# Fitting a nanobody to a mixed aromatic and charged site on a glycosyl hydrolase

A site that mixes greasy side chains with charged ones poses an awkward chemical problem: a binder has to cover the tryptophans and isoleucines without stripping water from a carboxylate and leaving it unpartnered. The target here was such a case, a family 88 glycosyl hydrolase from Bacilli, and the binder was a nanobody (VHH). Every structure and binding change below came from a computational model assessing predicted interfaces, not from measurement.

Target sequence: MATTWFQDAKAYIEQKTAHNATTIGPFFPHTTLAGHYQLAEPQWWTAGFWPGILWHHYHATQDQATAALAEQLEEKMQPLLSDPSKLDHDMGFMWTLTSLARYDLTHDSKAKTNALLAATLLLGRFNSAGRYLEAWNSWQGADDTSGIVIIDSLMNISLLYWASEETSDPRFAVAATQHAETILREFVREDGSIHHMVNFNSATGEVLEKIGGQGFAEMSAWSRGCAWAIYGFAIAYHYTQKPEFFWLKPIKQRSILQMQTRK

Starting nanobody: QVQLVESGGGLVRPGGSLRLSCAASGSSISGLYMGWYRQAPGKQRELVARISDGGDTKYADSVKGRFTISRDNAKNAVYLQMNSLKPEDTAVYYCNAINFEPPYSYYWGQGTQVTVSS

Co-folded model of the target and the binder:
């Protein structure tokens, strides 16, 4: 039954994670090839997931070797906080999954310091003319990308809200809220579909182009964009209680209606 | 890492036609949004046409009905058929690719010159 299902799944996940701790070790899995994990560098956007899984495993098991492994992985990520040219906006959830999770579970002061430093660097990406968090670094290509914003950026705002609560400095939460307001205004169409990318003029804040996304039709890349929006606006609503961020209601209603037509 | 190389530009009389090609290398375009932009001297770069990974197209109002974007994923190429060319179509034309798989990426070609004059 449902309780047995959850118990079986939990046991399986714990066994699989323990196995992966011995086979993956202190490296960053990114994808698979022929049944084997392929590794990535600590700056890759997926780097936080393995240590994040290990913190969940530690929470469930209290296994000290699991915590030590997660800490080793975080030590490999830490130097990036001194070299922000290697980071983009995804640093928000990379450190949410790692240093913040560690702090929540252990109250380690170094974990808190690293989470606050990551939040500070993320805040530094905020463009006040357009009121957005810059996705990319302009020096990575031939063209200026300082106006590029991606729907995935909403995954990063929880770190900013946390930082405001932790420090009593409202600037993190203000930036997070203004970014979420900009996403709501510019990415969400009347029919509920989500643009994946918007390019702003970084000096004036003028919208230059909106790219990608079409309504709810199939499980696809824009279904992922809608999932990012649902999650991100729920975070913004949780922290601000602003009713405009409660737009998830129309998406839920459409999904329910689609299920009803199938019976 | 996608590299984009445009070709097919040149000098053409008003009313003429050109076909631009964008050859991609380094990885497949099959999951990418592909596009053509243009930039005339002293103007900002502007969208001409875009084709999604699923084949949906979008055109600037100034070229609608005259230009057609297409893709051939098997040949790893994107095309812009330009008919009924006008002097105001004179610009450098750039191929663009967008990967919406995280971490998202945005690629440009070096451009090809199109000149429409008598």
């Amino acid at each position: 039954m449902a309780t047995t299902w959850f118990q079986d799944a939990k046991a399986y996940i714990e066994q699989k994670t323990a196995h992966n701790a011995t086979t993956i070790g202190p490296f960053f899995p990114h994808t698979t090839l022929a049944g084997h994990y392929q590794l990535a560098e600590p700056q890759w956007w997926t780097a936080g997931f393995w240590p994040g899984i290990l913190w969940h495993h530690y929470h469930a098991t209290q296994d000290q070797a699991t915590a030590a492994l997660a800490e080793q992985l975080e030590e490999k990520m830490q130097p990036l906080l001194s070299d922000p040219s290697k980071l983009d906006h995804d640093m928000g959830f990379m450190w949410t999954l790692t240093s913040l999770a560690r702090y929540d579970l252990t109250h380690d002061s170094k974990a808190k310091t690293n989470a606050l430093l990551a939040a500070t660097l993320l805040l530094g990406r905020f463009n006040s003319a357009g009121r957005y968090l810059e996705a990319w670094n302009s020096w990575q290509g031939a063209d200026d990308t300082s106006g590029i914003v991606i729907i995935d950026s909403l995954m990063n705002i929880s770190l900013l809200y946390w930082a405001s609560e932790e420090t009593s400095d409202p600037r993190f939460a203000v930036a997070a809220t203004q970014h979420a307001e900009t996403i709501l205004r510019e990415f969400v169409r009347e029919d509920g579909s989500i643009h994946h990318m918007v390019n702003f003029n970084s000096a004036t804040g003028e919208v230059l182009e909106k790219i990608g996304g079409q309504g709810f039709a199939e499980m696809s890349a824009w279904s992922r964009g809608c999932a990012w929006a649902i999650y991100g606006f729920a975070i913004a609503y949780h922290y601000t209680q602003k009713p405009e961020f409660f737009w998830l209601k129309p998406i839920k209603q459409r999904s329910i209606l689609q299920m009803q037509t199938r019976k | 890492q996608v590299q984009l190389v445009e070709s097919g530009g040149g000098l053409v009389r008003p009313g003429g036609s050109l076909r631009l090609s964008c050859a991609a290398s380094g990885s497949s375009i099959s999951g990418l949004y592909m596009g053509w932009y243009r930039q005339a001297p002293g103007k900002q770069r502007e969208l001409v046409a875009r084709i999604s990974d699923g084949g949906d197209t979008k055109y600037a109002d100034s070229v609608k009905g005259r230009f057609t974007i297409s893709r051939d994923n098997a040949k790893n190429a994107v095309y812009l058929q330009m008919n009924s060319l006008k002097p105001e179509d004179t610009a450098v034309y750039y191929c663009n690719a967008i990967n919406f798989e995280p971490p998202y990426s945005y690629y440009w070609g070096q451009g090809t010159q199109v000149t429409v004059s008598s």

Numbering runs sequentially along each chain, without an antibody scheme. At the start, the binder's CDR3 lay across the target's Trp44, Trp45, Trp136, His196, Met197 and Ile211, while its CDR2 and framework reached the target's Glu209 and Asp143. Each mutant was built on the running best and compared with it.

## 1. R50Y and E101D

The R50Y and E101D mutant was predicted to diminish binding sharply. The binder's Arg50, in CDR2, had formed a salt bridge with the target's Glu209 and rested against Ile211, whereas Glu101 in CDR3 only grazed the target's Arg224. Tyrosine cannot supply the positive charge, which may explain the loss, but the mutant could not be placed reliably. The starting design remained the running best.

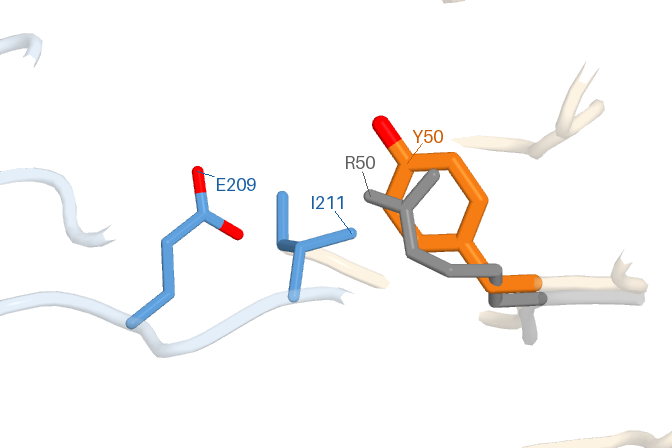
R50Y beside the target's Glu209 and Ile211, with the old side chain gray, the new one orange and target residues blue. In every panel, a dashed line is a polar contact in that particular model; a bond that most other predictions lack is treated as absent in the text.

## 2. R50N and Y106T

Pairing R50N with Y106T also brought a large predicted drop in binding. Asparagine is short and neutral, a poor substitute for arginine opposite the target's Glu209. Threonine removed the CDR3 ring that had covered the target's Trp136 and Ile148. Either could have mattered, and no trustworthy pose emerged. Both swaps were dropped.

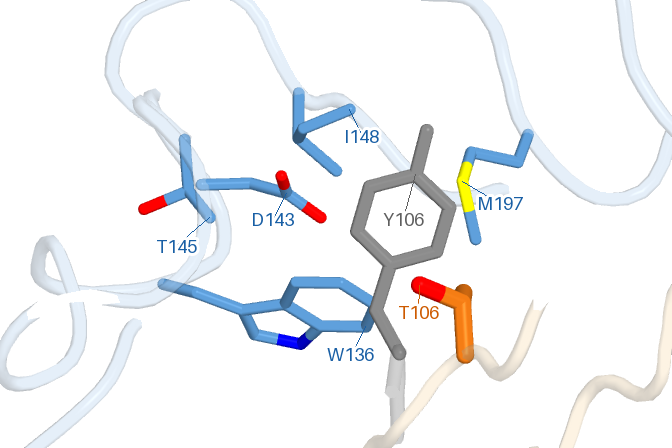
Y106T with the target's Trp136, Thr145, Ile148 and Met197.

## 3. R50Y and F100L

Together, R50Y and F100L were predicted to diminish binding. The binder's Phe100, in CDR3, had lain against the target's His196, Met197, Ile211 and Gly212. Leucine's placement was uncertain, and the mutant was discarded. Every mutant lacking Arg50 had lost ground, suggesting that its charge mattered, although it was never changed alone.

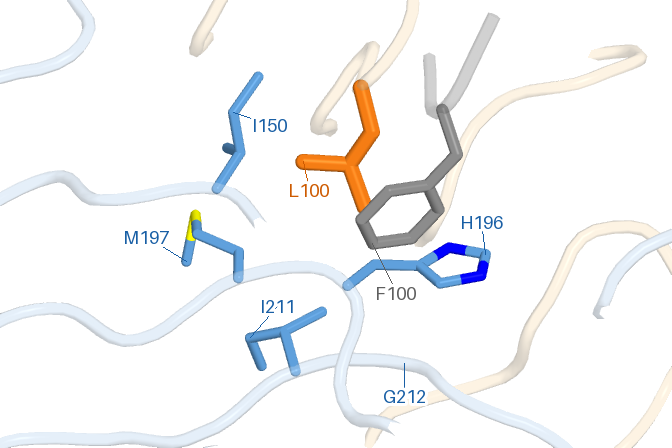
F100L with the target's His196, Met197, Ile211 and Gly212.

## 4. P102K and Y106F

P102K with Y106F left predicted binding essentially unchanged. The binder's Pro102, in CDR3, had touched the target's Trp45 and hydrogen-bonded to it through the backbone. Lysine kept the packing, lost that bond and formed salt bridges with the target's Asp90 and Asp152. The binder's Phe106 stayed on Trp136 but traded Ile148 for Met197.

The new ion pairs may only have repaid the cost of desolvation and of loosening the loop, or the swaps may have offset each other. Neither was kept.

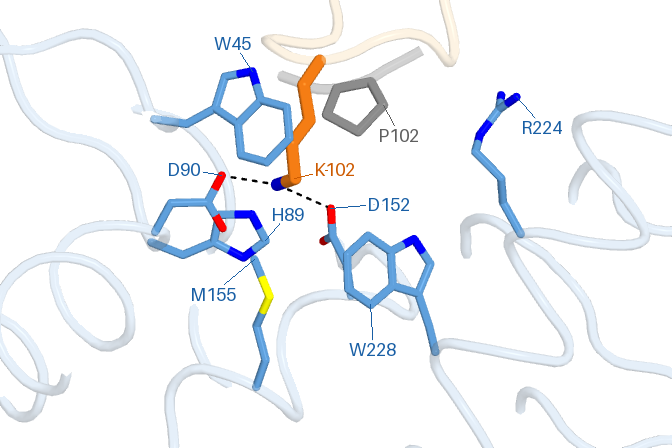
P102K with the target's Trp45, Asp90 and Asp152.

## 5. Y33F and Y104R

With Y33F and Y104R, the model predicted much diminished binding. The binder's Tyr33, in CDR1, had touched the target's Gly212. Tyr104, in CDR3, had packed against the target's Trp136 and Ile150 while hydrogen-bonding to Asp152. Arginine might seem a natural partner for aspartate, but it probably fills that partly greasy space less well than a ring. Without a dependable pose this remained an inference, and the starting design stood.

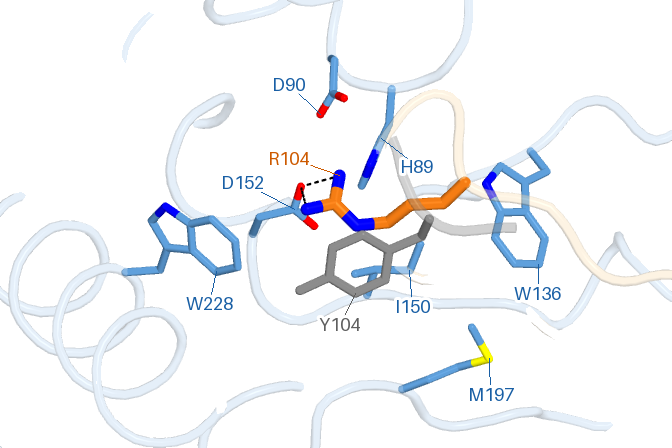
Y104R with the target's Trp136, Ile150 and Asp152.

## 6. F100L and P103D

The combination of F100L and P103D was predicted to boost binding. The binder's Leu100 retained the target's His196 and Met197 and the backbone hydrogen bond to Arg224, but released Ile211 and Gly212. In CDR3, Pro103 had rested on the target's Trp44 and Trp45, while Asp103 found no consistent partner.

The nanobody shifted, gaining hydrogen bonds from its framework Tyr37 to the target's Asn199, from Gln44 to Asn201, and from Tyr104 to His196. A smaller side chain or a more flexible loop may have allowed this reseating, though neither swap was isolated. This mutant became the running best.

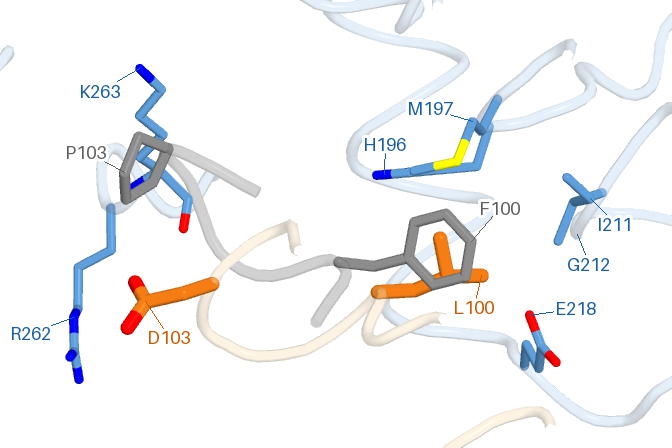
F100L and P103D, with target residues including His196, Met197, Ile211 and Gly212.

## 7. L100F and P102G

Introducing L100F and P102G was predicted to diminish binding severely. The binder's restored Phe100 reached the target's Ile211 and Trp222, but the framework hydrogen bonds to Asn199 and Asn201 disappeared. Position 102 merely brushed the target's Arg224 before and after, although glycine could have made the loop costlier to order. Extra local packing did not rescue the mutant, and it was set aside.

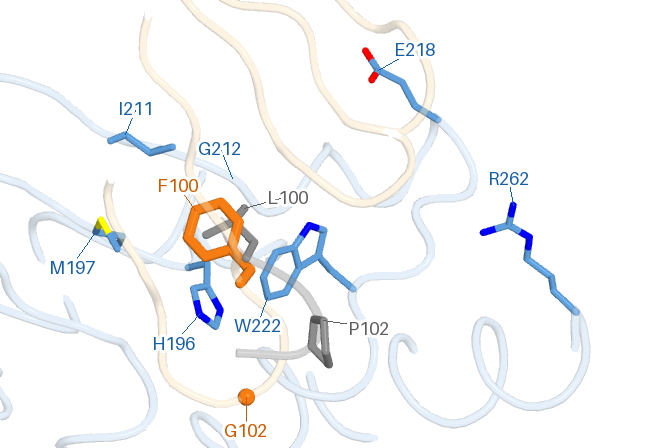
L100F and P102G, with target residues including His196, Met197, Ile211 and Trp222.

## 8. L100Y and Y106N

A steep fall in predicted binding followed L100Y and Y106N, and the nanobody adopted a different pose. Its Tyr100 touched the target's Trp136, His196 and Met197 but lost the backbone bond to Arg224. Its Tyr106 had covered Trp136, Thr145, Ile148 and Met197, whereas asparagine offered only a backbone hydrogen bond to Asp143. A small amide plausibly left that hydrophobic patch poorly covered. The running best was unchanged.

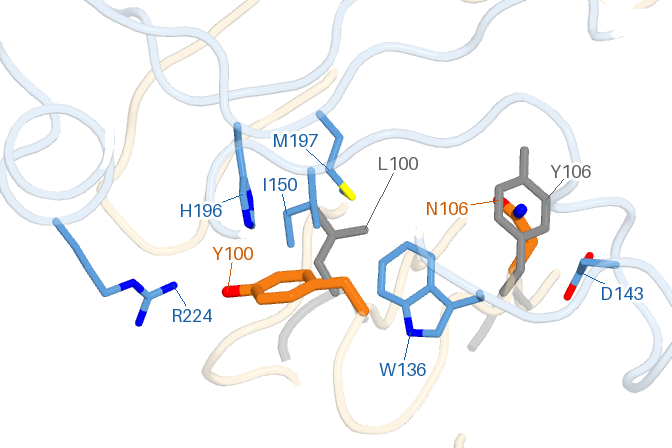
Y106N and L100Y, with the old binder laid onto the new pose, near the target's Trp136, Asp143, His196 and Met197.

## 9. Y33W and D56M

Y33W plus D56M was expected to diminish binding greatly. In the running best, the binder's Tyr33 hydrogen-bonded to the target's Glu218, while Asp56 in CDR2 had no regular contact. Tryptophan is bulkier and lacks the hydroxyl, so it may have fitted poorly, but the model settled on no convincing arrangement. Neither swap went forward.

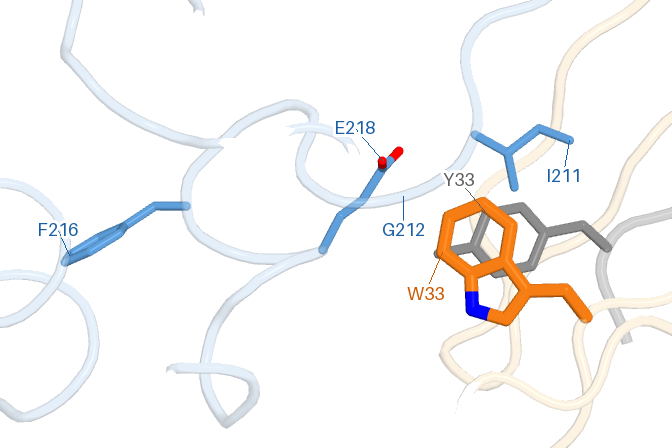
Y33W with the target's Ile211, Gly212, Phe216 and Glu218.

## 10. L32F, Y33D and L100F

The triple mutant L32F, Y33D and L100F was predicted to diminish binding. In the binder's CDR1, position 32 stayed out of contact, and Asp33 lost the bond to the target's Glu218, which a like charge would tend to repel. Phe100 regained the target's Ile211 and Gly212, but the binder's Tyr37 and Tyr106 lost their hydrogen bonds to Asn199, as did Tyr104 to His196. Again the larger ring coincided with a weaker polar network, and Leu100 stayed.

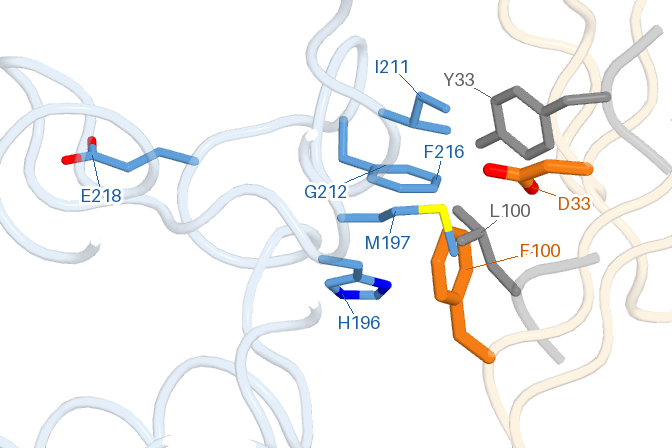
L100F and Y33D with the target's His196, Met197, Ile211 and Glu218.

## 11. Y104R and Y106L

Swapping in Y104R and Y106L diminished predicted binding by a wide margin. The binder's Arg104 formed salt bridges with the target's Asp88 and Asp90 and still touched Trp136, but abandoned Ile150, Asp152 and His196. Leu106 kept only the target's Thr145. The pose moved, bringing the binder's Glu101 close to the similarly charged Asp152. Salt bridges apparently could not make up for losing both rings, and the mutant was rejected.

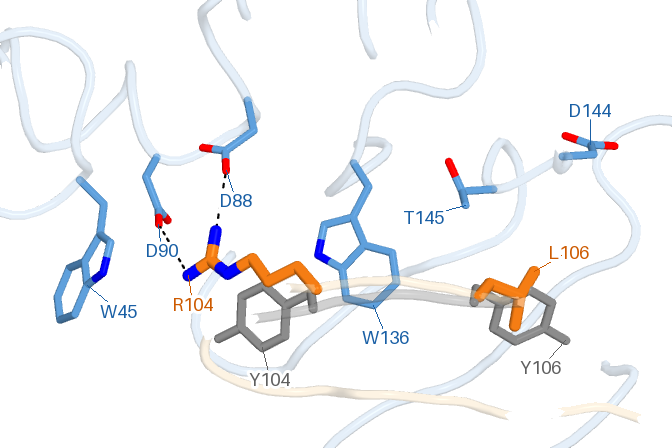
Y104R and Y106L, with the old binder laid onto the new pose, near the target's Asp88, Asp90, Trp136 and Thr145.

## 12. I98V and Y106F

For I98V with Y106F, the prediction was a boost in binding. The binder's Val98, in CDR3, held the target's Met197 and Ile211 just as isoleucine had. Phe106 preserved the packing on Trp136, Thr145, Ile148 and Met197 while giving up the hydrogen bond to Asn199, and the binder's Gln44 gained contact with the target's Leu208. Slightly smaller side chains may have seated better, though the contacts did not clearly explain the gain. Both swaps entered the running best.

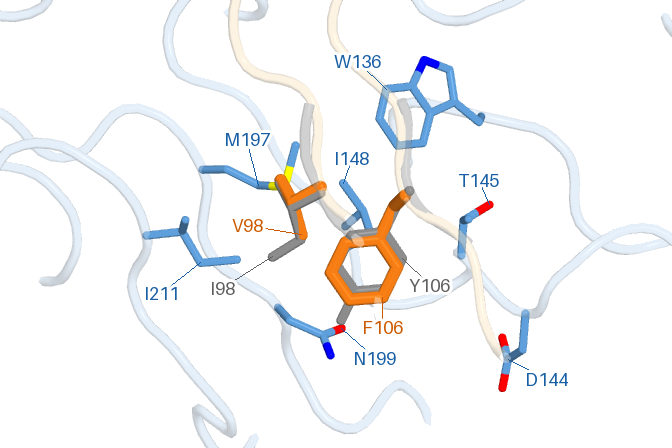
Y106F and I98V with the target's Trp136, Ile148, Met197, Asn199 and Ile211.

## 13. D56F and L100M

D56F and L100M were predicted to diminish binding substantially. The binder's Asp56 had only skimmed the target's Gly215 and Phe216, so phenylalanine added bulk at the rim. Methionine replaced the branched leucine on the target's His196 and Met197 with a more flexible chain. The pose was too uncertain to assign blame, and both were dropped.

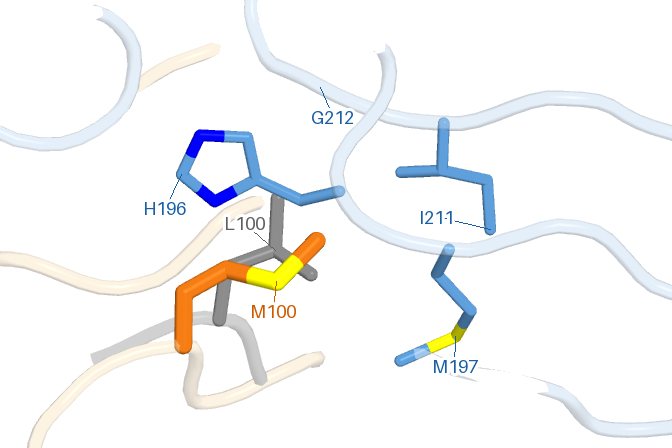
L100M with the target's His196, Met197, Ile211 and Gly212.

## 14. N99S and F106Y

Predicted binding diminished with N99S and F106Y. The binder's position 99, in CDR3, hardly met the target's Met197 in either form. Tyr106 kept the same packing and recovered its hydrogen bond to the target's Asn199, so the contacts did not account for the loss. Burying the hydroxyl may have cost more than the bond returned, or Asn99 may have supported the loop. The running best kept Asn99 and Phe106.

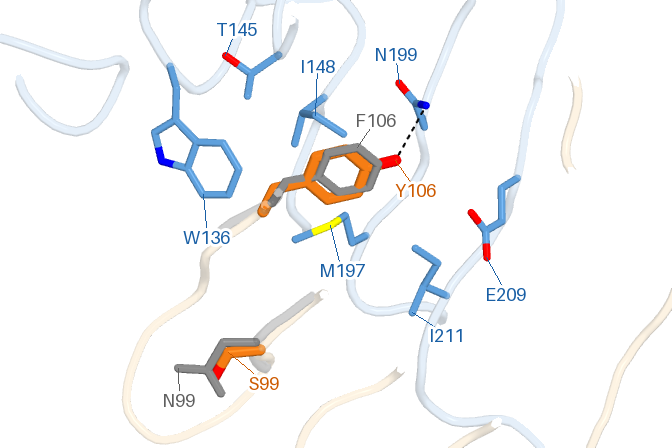
F106Y and N99S with the target's Trp136, Ile148, Met197 and Asn199.

## 15. P102R, D103P and S105G

The mutant carrying P102R, D103P and S105G was predicted to boost binding. Where the binder's Pro102 had scarcely reached the target's Arg224, arginine lay on Trp45 and formed salt bridges with Asp90 and Asp152. Pro103 rested on the target's Trp44, as Asp103 had come to do in the running best, and position 105 remained marginal to Trp136 and Met197.

Lysine had made similar ion pairs without a net gain, so charge alone was probably insufficient. Arginine's flat guanidinium, the relocated proline or the glycine could each have helped. All three swaps were kept.

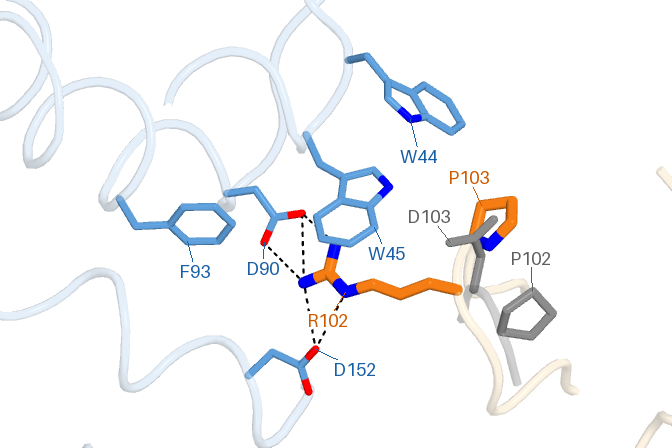
P102R and D103P with the target's Trp44, Trp45, Asp90 and Asp152.

## What this target wants from a binder

Mutant 15 was the best overall, with a confidently modelled interface and far stronger predicted binding than the start. Its net changes were I98V, F100L, P102R, S105G and Y106F.

Final nanobody: QVQLVESGGGLVRPGGSLRLSCAASGSSISGLYMGWYRQAPGKQRELVARISDGGDTKYADSVKGRFTISRDNAKNAVYLQMNSLKPEDTAVYYCNAVNLERPYGFYWGQGTQVTVSS

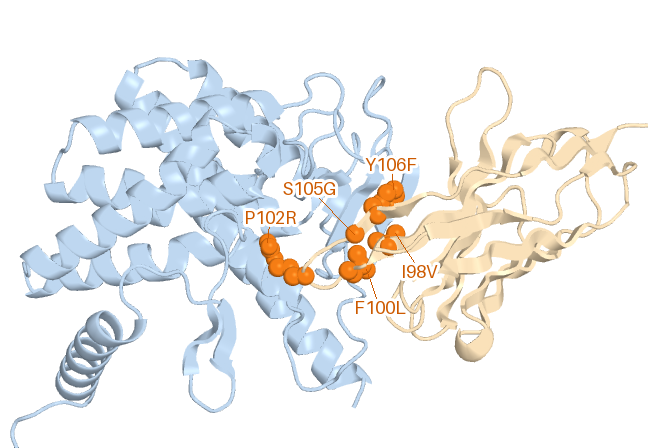
The whole final complex, with the target pale blue, the binder pale orange and side chains that differ from the start as orange spheres.

The predictions favored aromatic rings at binder positions 104 and 106: tyrosine to cover the target's Trp136 and Ile150 while bonding to Asp152 and His196, and phenylalanine over Trp136, Ile148 and Met197. Compact aliphatic side chains at 98 and 100 suited the target's Met197 and Ile211. Around this core, they favored the binder's Arg50 opposite Glu209, Arg102 opposite Asp90 and Asp152, and a pose letting framework Tyr37 and Gln44 reach Asn199 and Asn201.

The predictions argued against neutralizing the binder's Arg50, replacing Tyr33, removing the rings at 104 or 106, or enlarging Leu100, although all these swaps came in combinations. An added salt bridge or hydrogen bond was no guarantee of better predicted binding, and the gains came with the aromatic core intact.